Student: The target is a DUF4145 domain-containing protein from Pseudomonadota.

Target sequence: MATIVAGCPRCSVERMTFDIAAFHLIFVEHRWQHHYEAYSICRKCNSGTIFAIKNKADRRTEDVNENISRISYDITELFDMKGYVSLKNVGCVKPPEFLPPPIRSAFDEGAKCISAGCWNAAATMFRMALDLATRPLLPPEGTTGINRRTRRDLGMRLPWLFDHGKLPEALRELSAAIHQDGNDGAHQGTLTKADALDLLDFTEALLTRLFTEPERLRLAAERRATRRAAE

Starting nanobody, numbered sequentially: QVQLQESGGGLVQPGGSLRLSCAASGRIYGFYTMSWFRQAPGKEREFVATAVSIGGNTFYADSVQGRFTVSRDNAKNTVYLQMNSLKPEDTAVYYCAIRVLTDSYEWYDYWGQGTQVTVSS

Predicted structure:
Amino acid sequence: MATIVAGCPRCSVERMTFDIAAFHLIFVEHRWQHHYEAYSICRKCNSGTIFAIKNKADRRTEDVNENISRISYDITELFDMKGYVSLKNVGCVKPPEFLPPPIRSAFDEGAKCISAGCWNAAATMFRMALDLATRPLLPPEGTTGINRRTRRDLGMRLPWLFDHGKLPEALRELSAAIHQDGNDGAHQGTLTKADALDLLDFTEALLTRLFTEPERLRLAAERRATRRAAE
Amino acid sequence: QVQLQESGGGLVQPGGSLRLSCAASGRIYGFYTMSWFRQAPGKEREFVATAVSIGGNTFYADSVQGRFTVSRDNAKNTVYLQMNSLKPEDTAVYYCAIRVLTDSYEWYDYWGQGTQVTVSS
């Protein structure tokens, strides 16, 4: 059996030797780079892990790819480790770029909960991300024309923000994922997968419009300004 | 740790203009708002305008909408308040405030010392 050295995600031992029981070719990139999933067995804990690997640009990897079932030596130096397959990573949505760290943390926890099938927990974390992101869009406390419930309750806040032009109108239909009642998803236990996915869609779209798009435009403008100064 | 310095206040005639500045020093990273408040003698402090650090959003009190403009210079960590068509009712001490999202997921406020604006014949 081929072997590979990696950290074991099951027993947490670093630099552990794994016996590769099976390779599965997923696709070939650029006609030369083979991407495999490799079912591997930790020599310490005897648990299975599926590593995602791709061959390096090295002539030796051509022979490895052709004879992969017959190899009985360490291939660690011939492949790049992309990671490992786990339930918490399968279908895990990446956060939008350029999020403030607390908001990114809340989104990441929500996405992990989606991958684990924890719909109420996911919804709670997405509501937290939305609350943190939208609160500074309100007038400061003490301002007339907005009541306390609208400030506190995400379900009342979002319609107010749309009506006052603080959020893009194109997102209003998706905002239906936030109901005016029942914001405590973890306590109620009533949310479905569809409800959590609707919240994910809205949360991702809103955070992209508030953080990702403006920062990308700013960076692009900086690159243009830097080129002109150098010319 | 955050320090705010207002400037640009003074005496101006009705219908005149002033530009206030608020420079922030110290460590300001990520997501915050910079706001203007004002307090006239014998009155409560009231909101005037806000600029959000990311996304370019701004907010105005109804009493100043269309007359005041808030803007930011991110390179200088400075917010400006352009005040046009000034009225005697705009006479107040104007305070700069910054609201920061903390590592504890809470919003915290820092306040400046204020600058006097007087609109008088």

Tutor: Everything said here about binding, structures and outcomes alike, comes from computational predictions rather than measurements.

Student: What do F59Y in the binder's CDR2 loop and Y105H in CDR3 do?

Tutor: The design ranks worse than the start. Binder Phe59 originally rests against target Leu137 and Lys166, while binder Tyr105 meets target Pro102 and Met128 and hydrogen-bonds to Ser105. The variant cannot be placed reliably, so its contacts are unknown, and neither edit is kept.

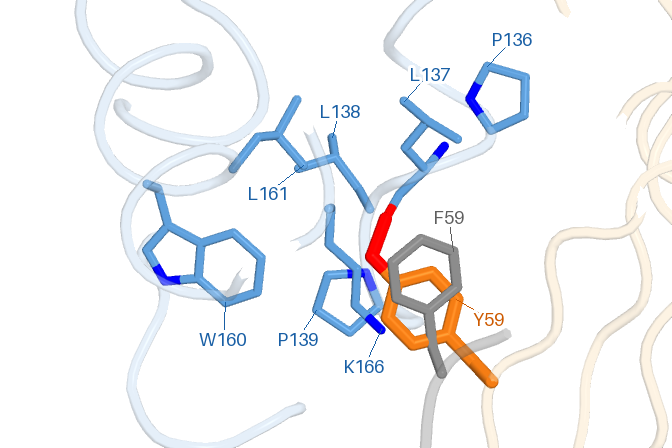
F59Y near target Leu137 and Lys166, with the old side chain gray, the new one orange and target residues blue. Dashes in these pictures mark polar contacts in a single prediction; some don't hold up in repeat predictions, and the text doesn't count them.

Student: How about F59V with R99E in CDR3?

Tutor: Computed binding goes far down from the start. Valine offers less surface to target Leu137 and Lys166. Binder Arg99 grazes target Pro140 and Glu141, so a glutamate there might repel Glu141. With no dependable pose, both explanations are inferences.

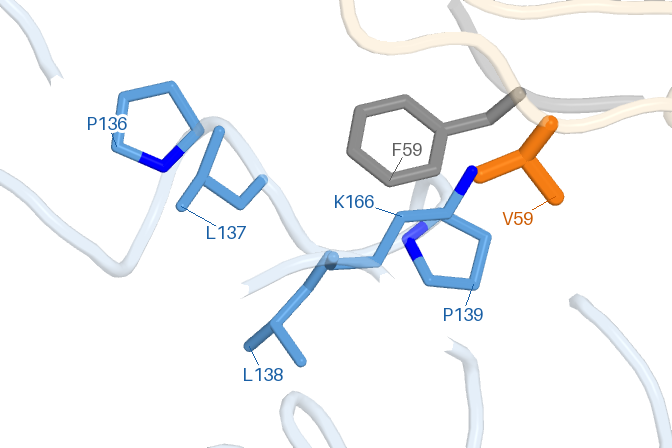
F59V beside target Leu137 and Lys166.

Student: And F31M in CDR1 with L101I in CDR3?

Tutor: This design is far less likely to bind than the start, by the model. Binder Phe31 nestles among target Pro100, Ile103, Pro136 and Phe211, and binder Leu101 touches target Pro102. The variant has no clear placement. Both replacements are hydrophobic, which suggests that shape also matters at one or both positions.

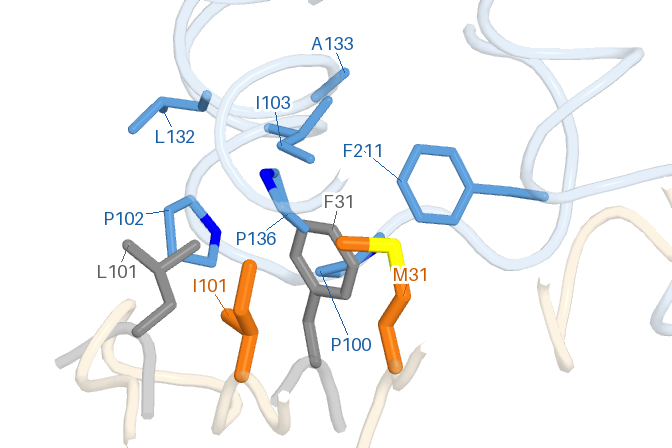
F31M and L101I among target Pro100, Pro102, Ile103, Pro136 and Phe211.

Student: What happens with F31Y, N57F in CDR2, and Y105G?

Tutor: It ranks better and becomes the best design so far, so all three edits carry forward. Binder Tyr31 keeps the old ring's contacts and adds target Ala133, hydrogen-bonding to its backbone. Binder Phe57 lies against target Leu137, as asparagine does, but also reaches Leu210, a nonpolar pair that plausibly suits a ring.

Binder Gly105 gives up the tyrosine's packing and hydrogen bond, only brushing target Pro102 and Leu132. Elsewhere, binder Leu101 gains target Ile103, and binder Arg99 comes near the like-charged target Arg135. No single edit can take the credit.

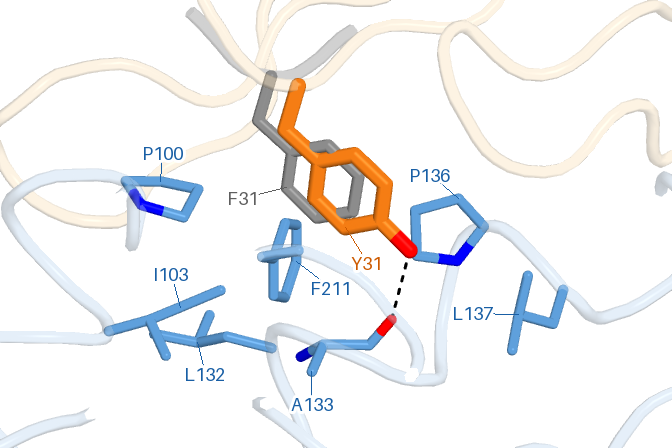
F31Y among target Pro100, Ile103, Ala133, Pro136 and Phe211.

Student: From there, what about Y31W with F59R?

Tutor: Computed binding drops sharply, and no trustworthy pose emerges. Tryptophan is bulkier and lacks the hydroxyl that presumably bonds to target Ala133. Arginine puts a positive charge where binder Phe59 lies along target Leu137 through Pro140 and the positive Lys166. Crowding, repulsion or both could be responsible.

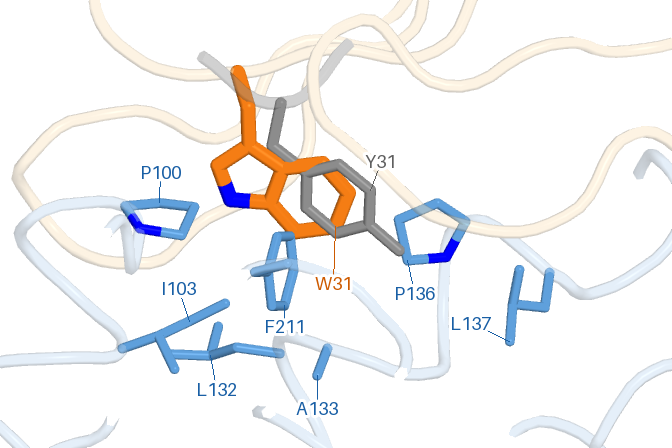
Y31W near target Ile103, Ala133 and Phe211.

Student: What do D103Y and W107E, both in CDR3, do?

Tutor: The design ranks far worse than the best so far. Binder Asp103 only skims target Pro101 and Pro102, whereas binder Trp107 leans on target Pro136. Aromatic rings pack well against proline, so substituting glutamate may be costly, but the new contacts are uncertain and the tyrosine could contribute.

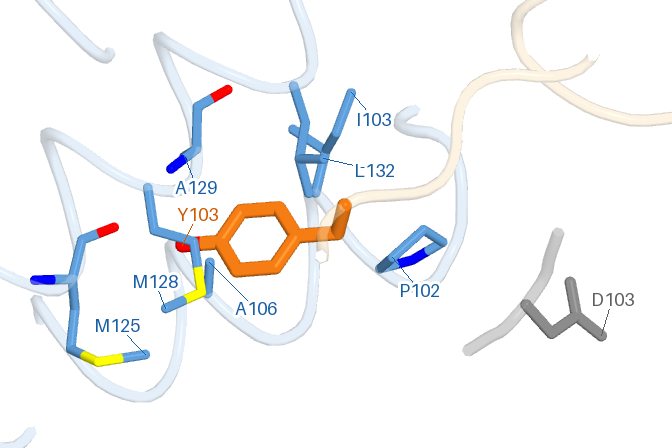
D103Y laid onto the earlier design's pose, near target Pro102, Met128 and Leu132.

Student: And L101R alone?

Tutor: By the model, it is much less likely to bind. Binder Leu101 sits against target Pro102 and Ile103, while the arginine variant finds no convincing fit. That nonpolar patch probably accommodates a long, charged side chain poorly. Leucine stays.

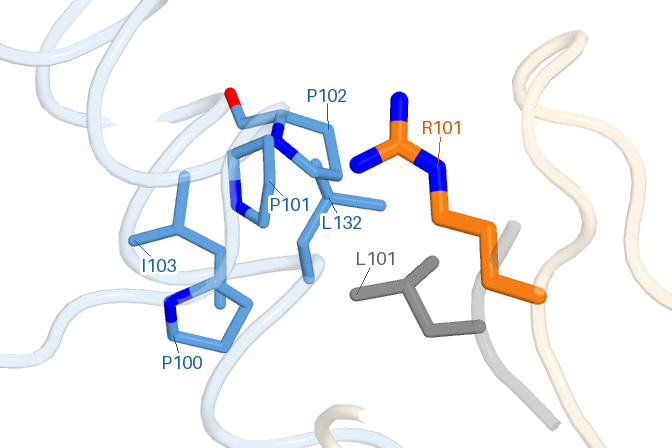
L101R laid onto the earlier design's pose, near target Pro102, Ile103 and Leu132.

Student: What does Y108K in CDR3 do?

Tutor: Computed binding goes up, and the edit joins the best design so far. Neither tyrosine nor lysine makes a consistent contact with the target here, so the contacts do not explain the gain.

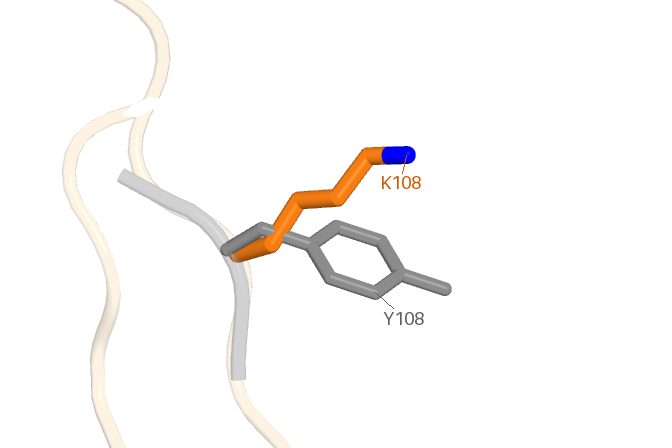
Y108K, with no target residue close enough to be drawn.

Student: How does Y31S fare?

Tutor: It ranks far worse, with no reliable pose. Binder Tyr31 spans target Pro100, Ile103, Ala133, Pro136 and Phe211. Serine keeps a hydroxyl but is probably too short to fill that space or reach the Ala133 backbone. Because this edit comes alone, the loss traces to binder position 31.

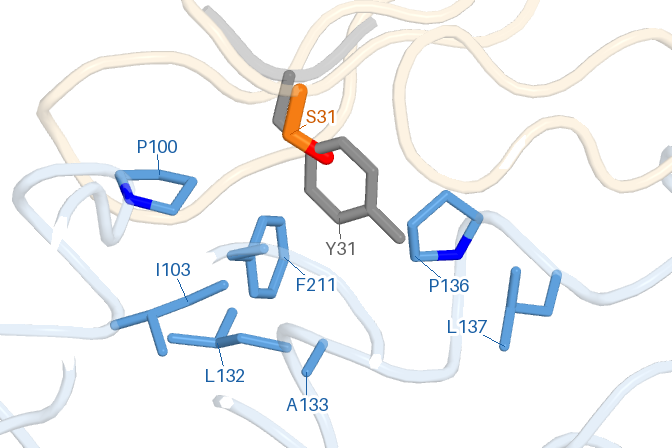
Y31S among target Pro100, Ile103, Ala133 and Phe211.

Student: What about F59W with L101V?

Tutor: Computed binding goes down steeply. In the best design so far, binder Phe59 contacts target Leu137, Leu138 and Lys166, and binder Leu101 contacts target Pro102, Ile103 and Leu132. The variant's placement is unresolved. Tryptophan may be too large or valine too short, and the pairing cannot tell us which.

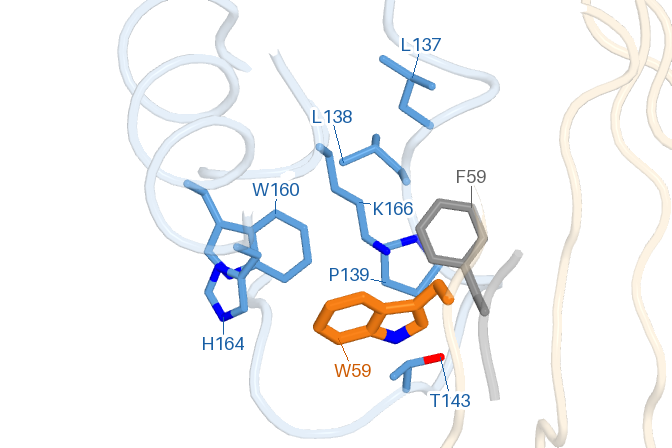
F59W beside target Leu137, Leu138 and Lys166.

Student: And T102I with G105S, both in CDR3?

Tutor: This design ranks far worse. Binder Thr102 grazes target Pro102, while isoleucine holds no lasting contact. Binder Ser105 keeps glycine's faint touch on target Leu132 but not on Pro102, and binder Leu101 loses target Ile103. The edits may reshape the loop and so displace the leucine.

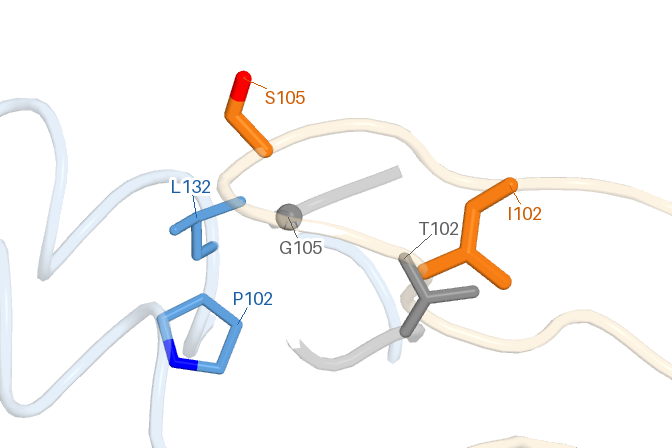
G105S and T102I near target Pro102 and Leu132.

Student: What comes of T50F, I54L and F57M, all in CDR2?

Tutor: The result is far less likely to bind, by the model, and lacks a credible pose. Before the edits, binder Thr50 just reaches target Pro140, binder Ile54 meets target Phe211, and binder Phe57 covers target Leu137 and Leu210. Added bulk at the first position or altered shape at the others could spoil the fit.

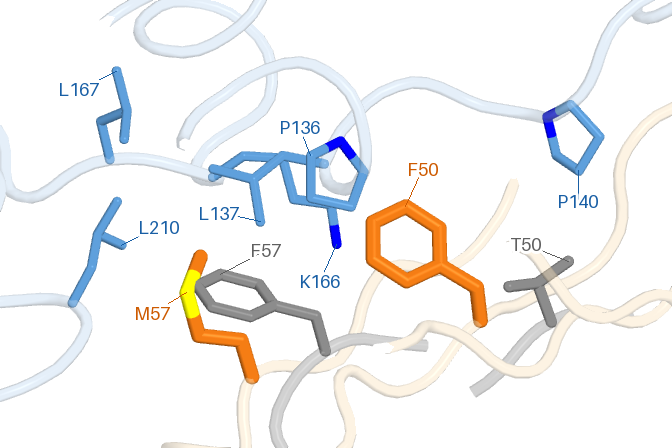
F57M and T50F near target Leu137, Pro140 and Leu210.

Student: How about V100Q with D103L in CDR3?

Tutor: It ranks better, and both edits enter the best design so far. Binder position 100 has no stable target contact before or after. Binder Asp103 by now rests on target Pro101, and leucine keeps that contact. A nonpolar side chain may suit the proline ring better than a carboxylate does, though neither edit is tested alone.

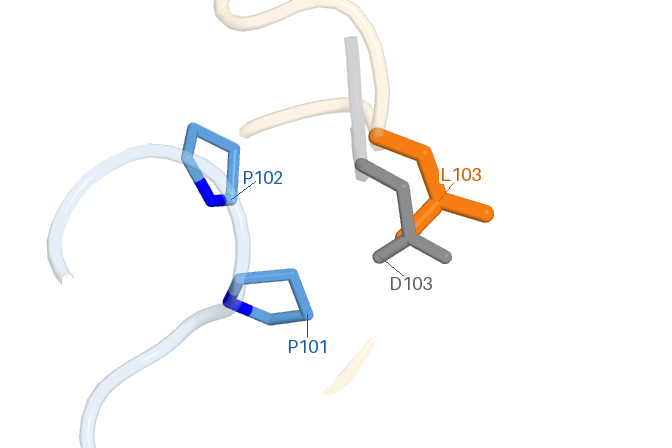
D103L beside target Pro101 and Pro102.

Student: And T33V in CDR1 with L101M?

Tutor: Computed binding goes far down, so neither is kept. Binder Thr33 touches target Pro136, and binder Leu101 meets target Pro102 and Ile103. Valine removes a hydroxyl, and methionine trades a branched side chain for a flexible one. Either might matter, but the pose is too uncertain to tell.

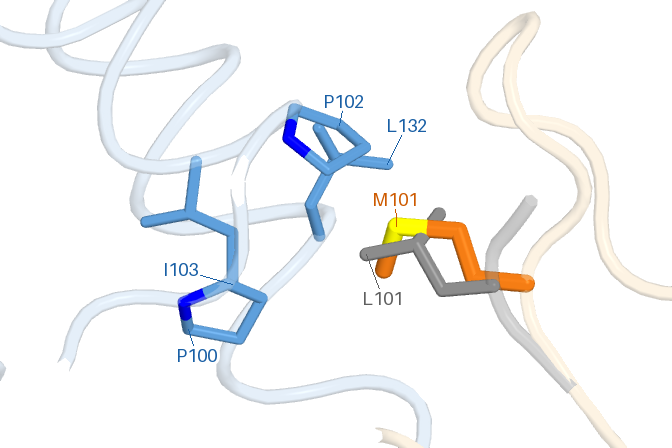
L101M near target Pro102, Ile103 and Leu132.

Student: Which design is best overall?

Tutor: The one carrying F31Y, N57F, V100Q, D103L, Y105G and Y108K. It ranks far better than the start, and its interface is predicted with confidence.

Its sequence: QVQLQESGGGLVQPGGSLRLSCAASGRIYGYYTMSWFRQAPGKEREFVATAVSIGGFTFYADSVQGRFTVSRDNAKNTVYLQMNSLKPEDTAVYYCAIRQLTLSGEWKDYWGQGTQVTVSS

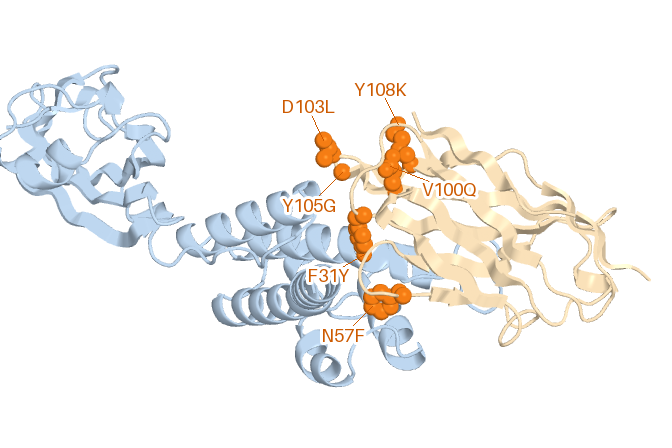
The whole final complex, with the target pale blue, the binder pale orange and side chains that differ from the start as orange spheres.

Student: What does this target want from a binder?

Tutor: The predictions favor closely fitting, mostly nonpolar side chains over a proline-rich surface. Binder position 31 favors tyrosine, with its ring among target Pro100, Ile103, Pro136 and Phe211 and a hydrogen bond to the Ala133 backbone. Binder position 101 favors leucine against target Pro102 and Ile103. Single edits support the importance of both positions.

Combined edits point less directly to binder Phe57 and Phe59 around target Leu137, binder Ile54 on target Phe211, binder Leu103 on target Pro101, and binder Thr33 and Trp107 on target Pro136. The binder's framework residues Phe37 and Phe47 cover target Pro140 but are untested.

In the binder, the predictions argue against serine at 31 and arginine at 101 and, more tentatively, against replacing Phe59 or Trp107. Even conservative swaps for Leu101 appear only in designs that rank far worse, so the model seems to favor matching shape as well as hydrophobicity.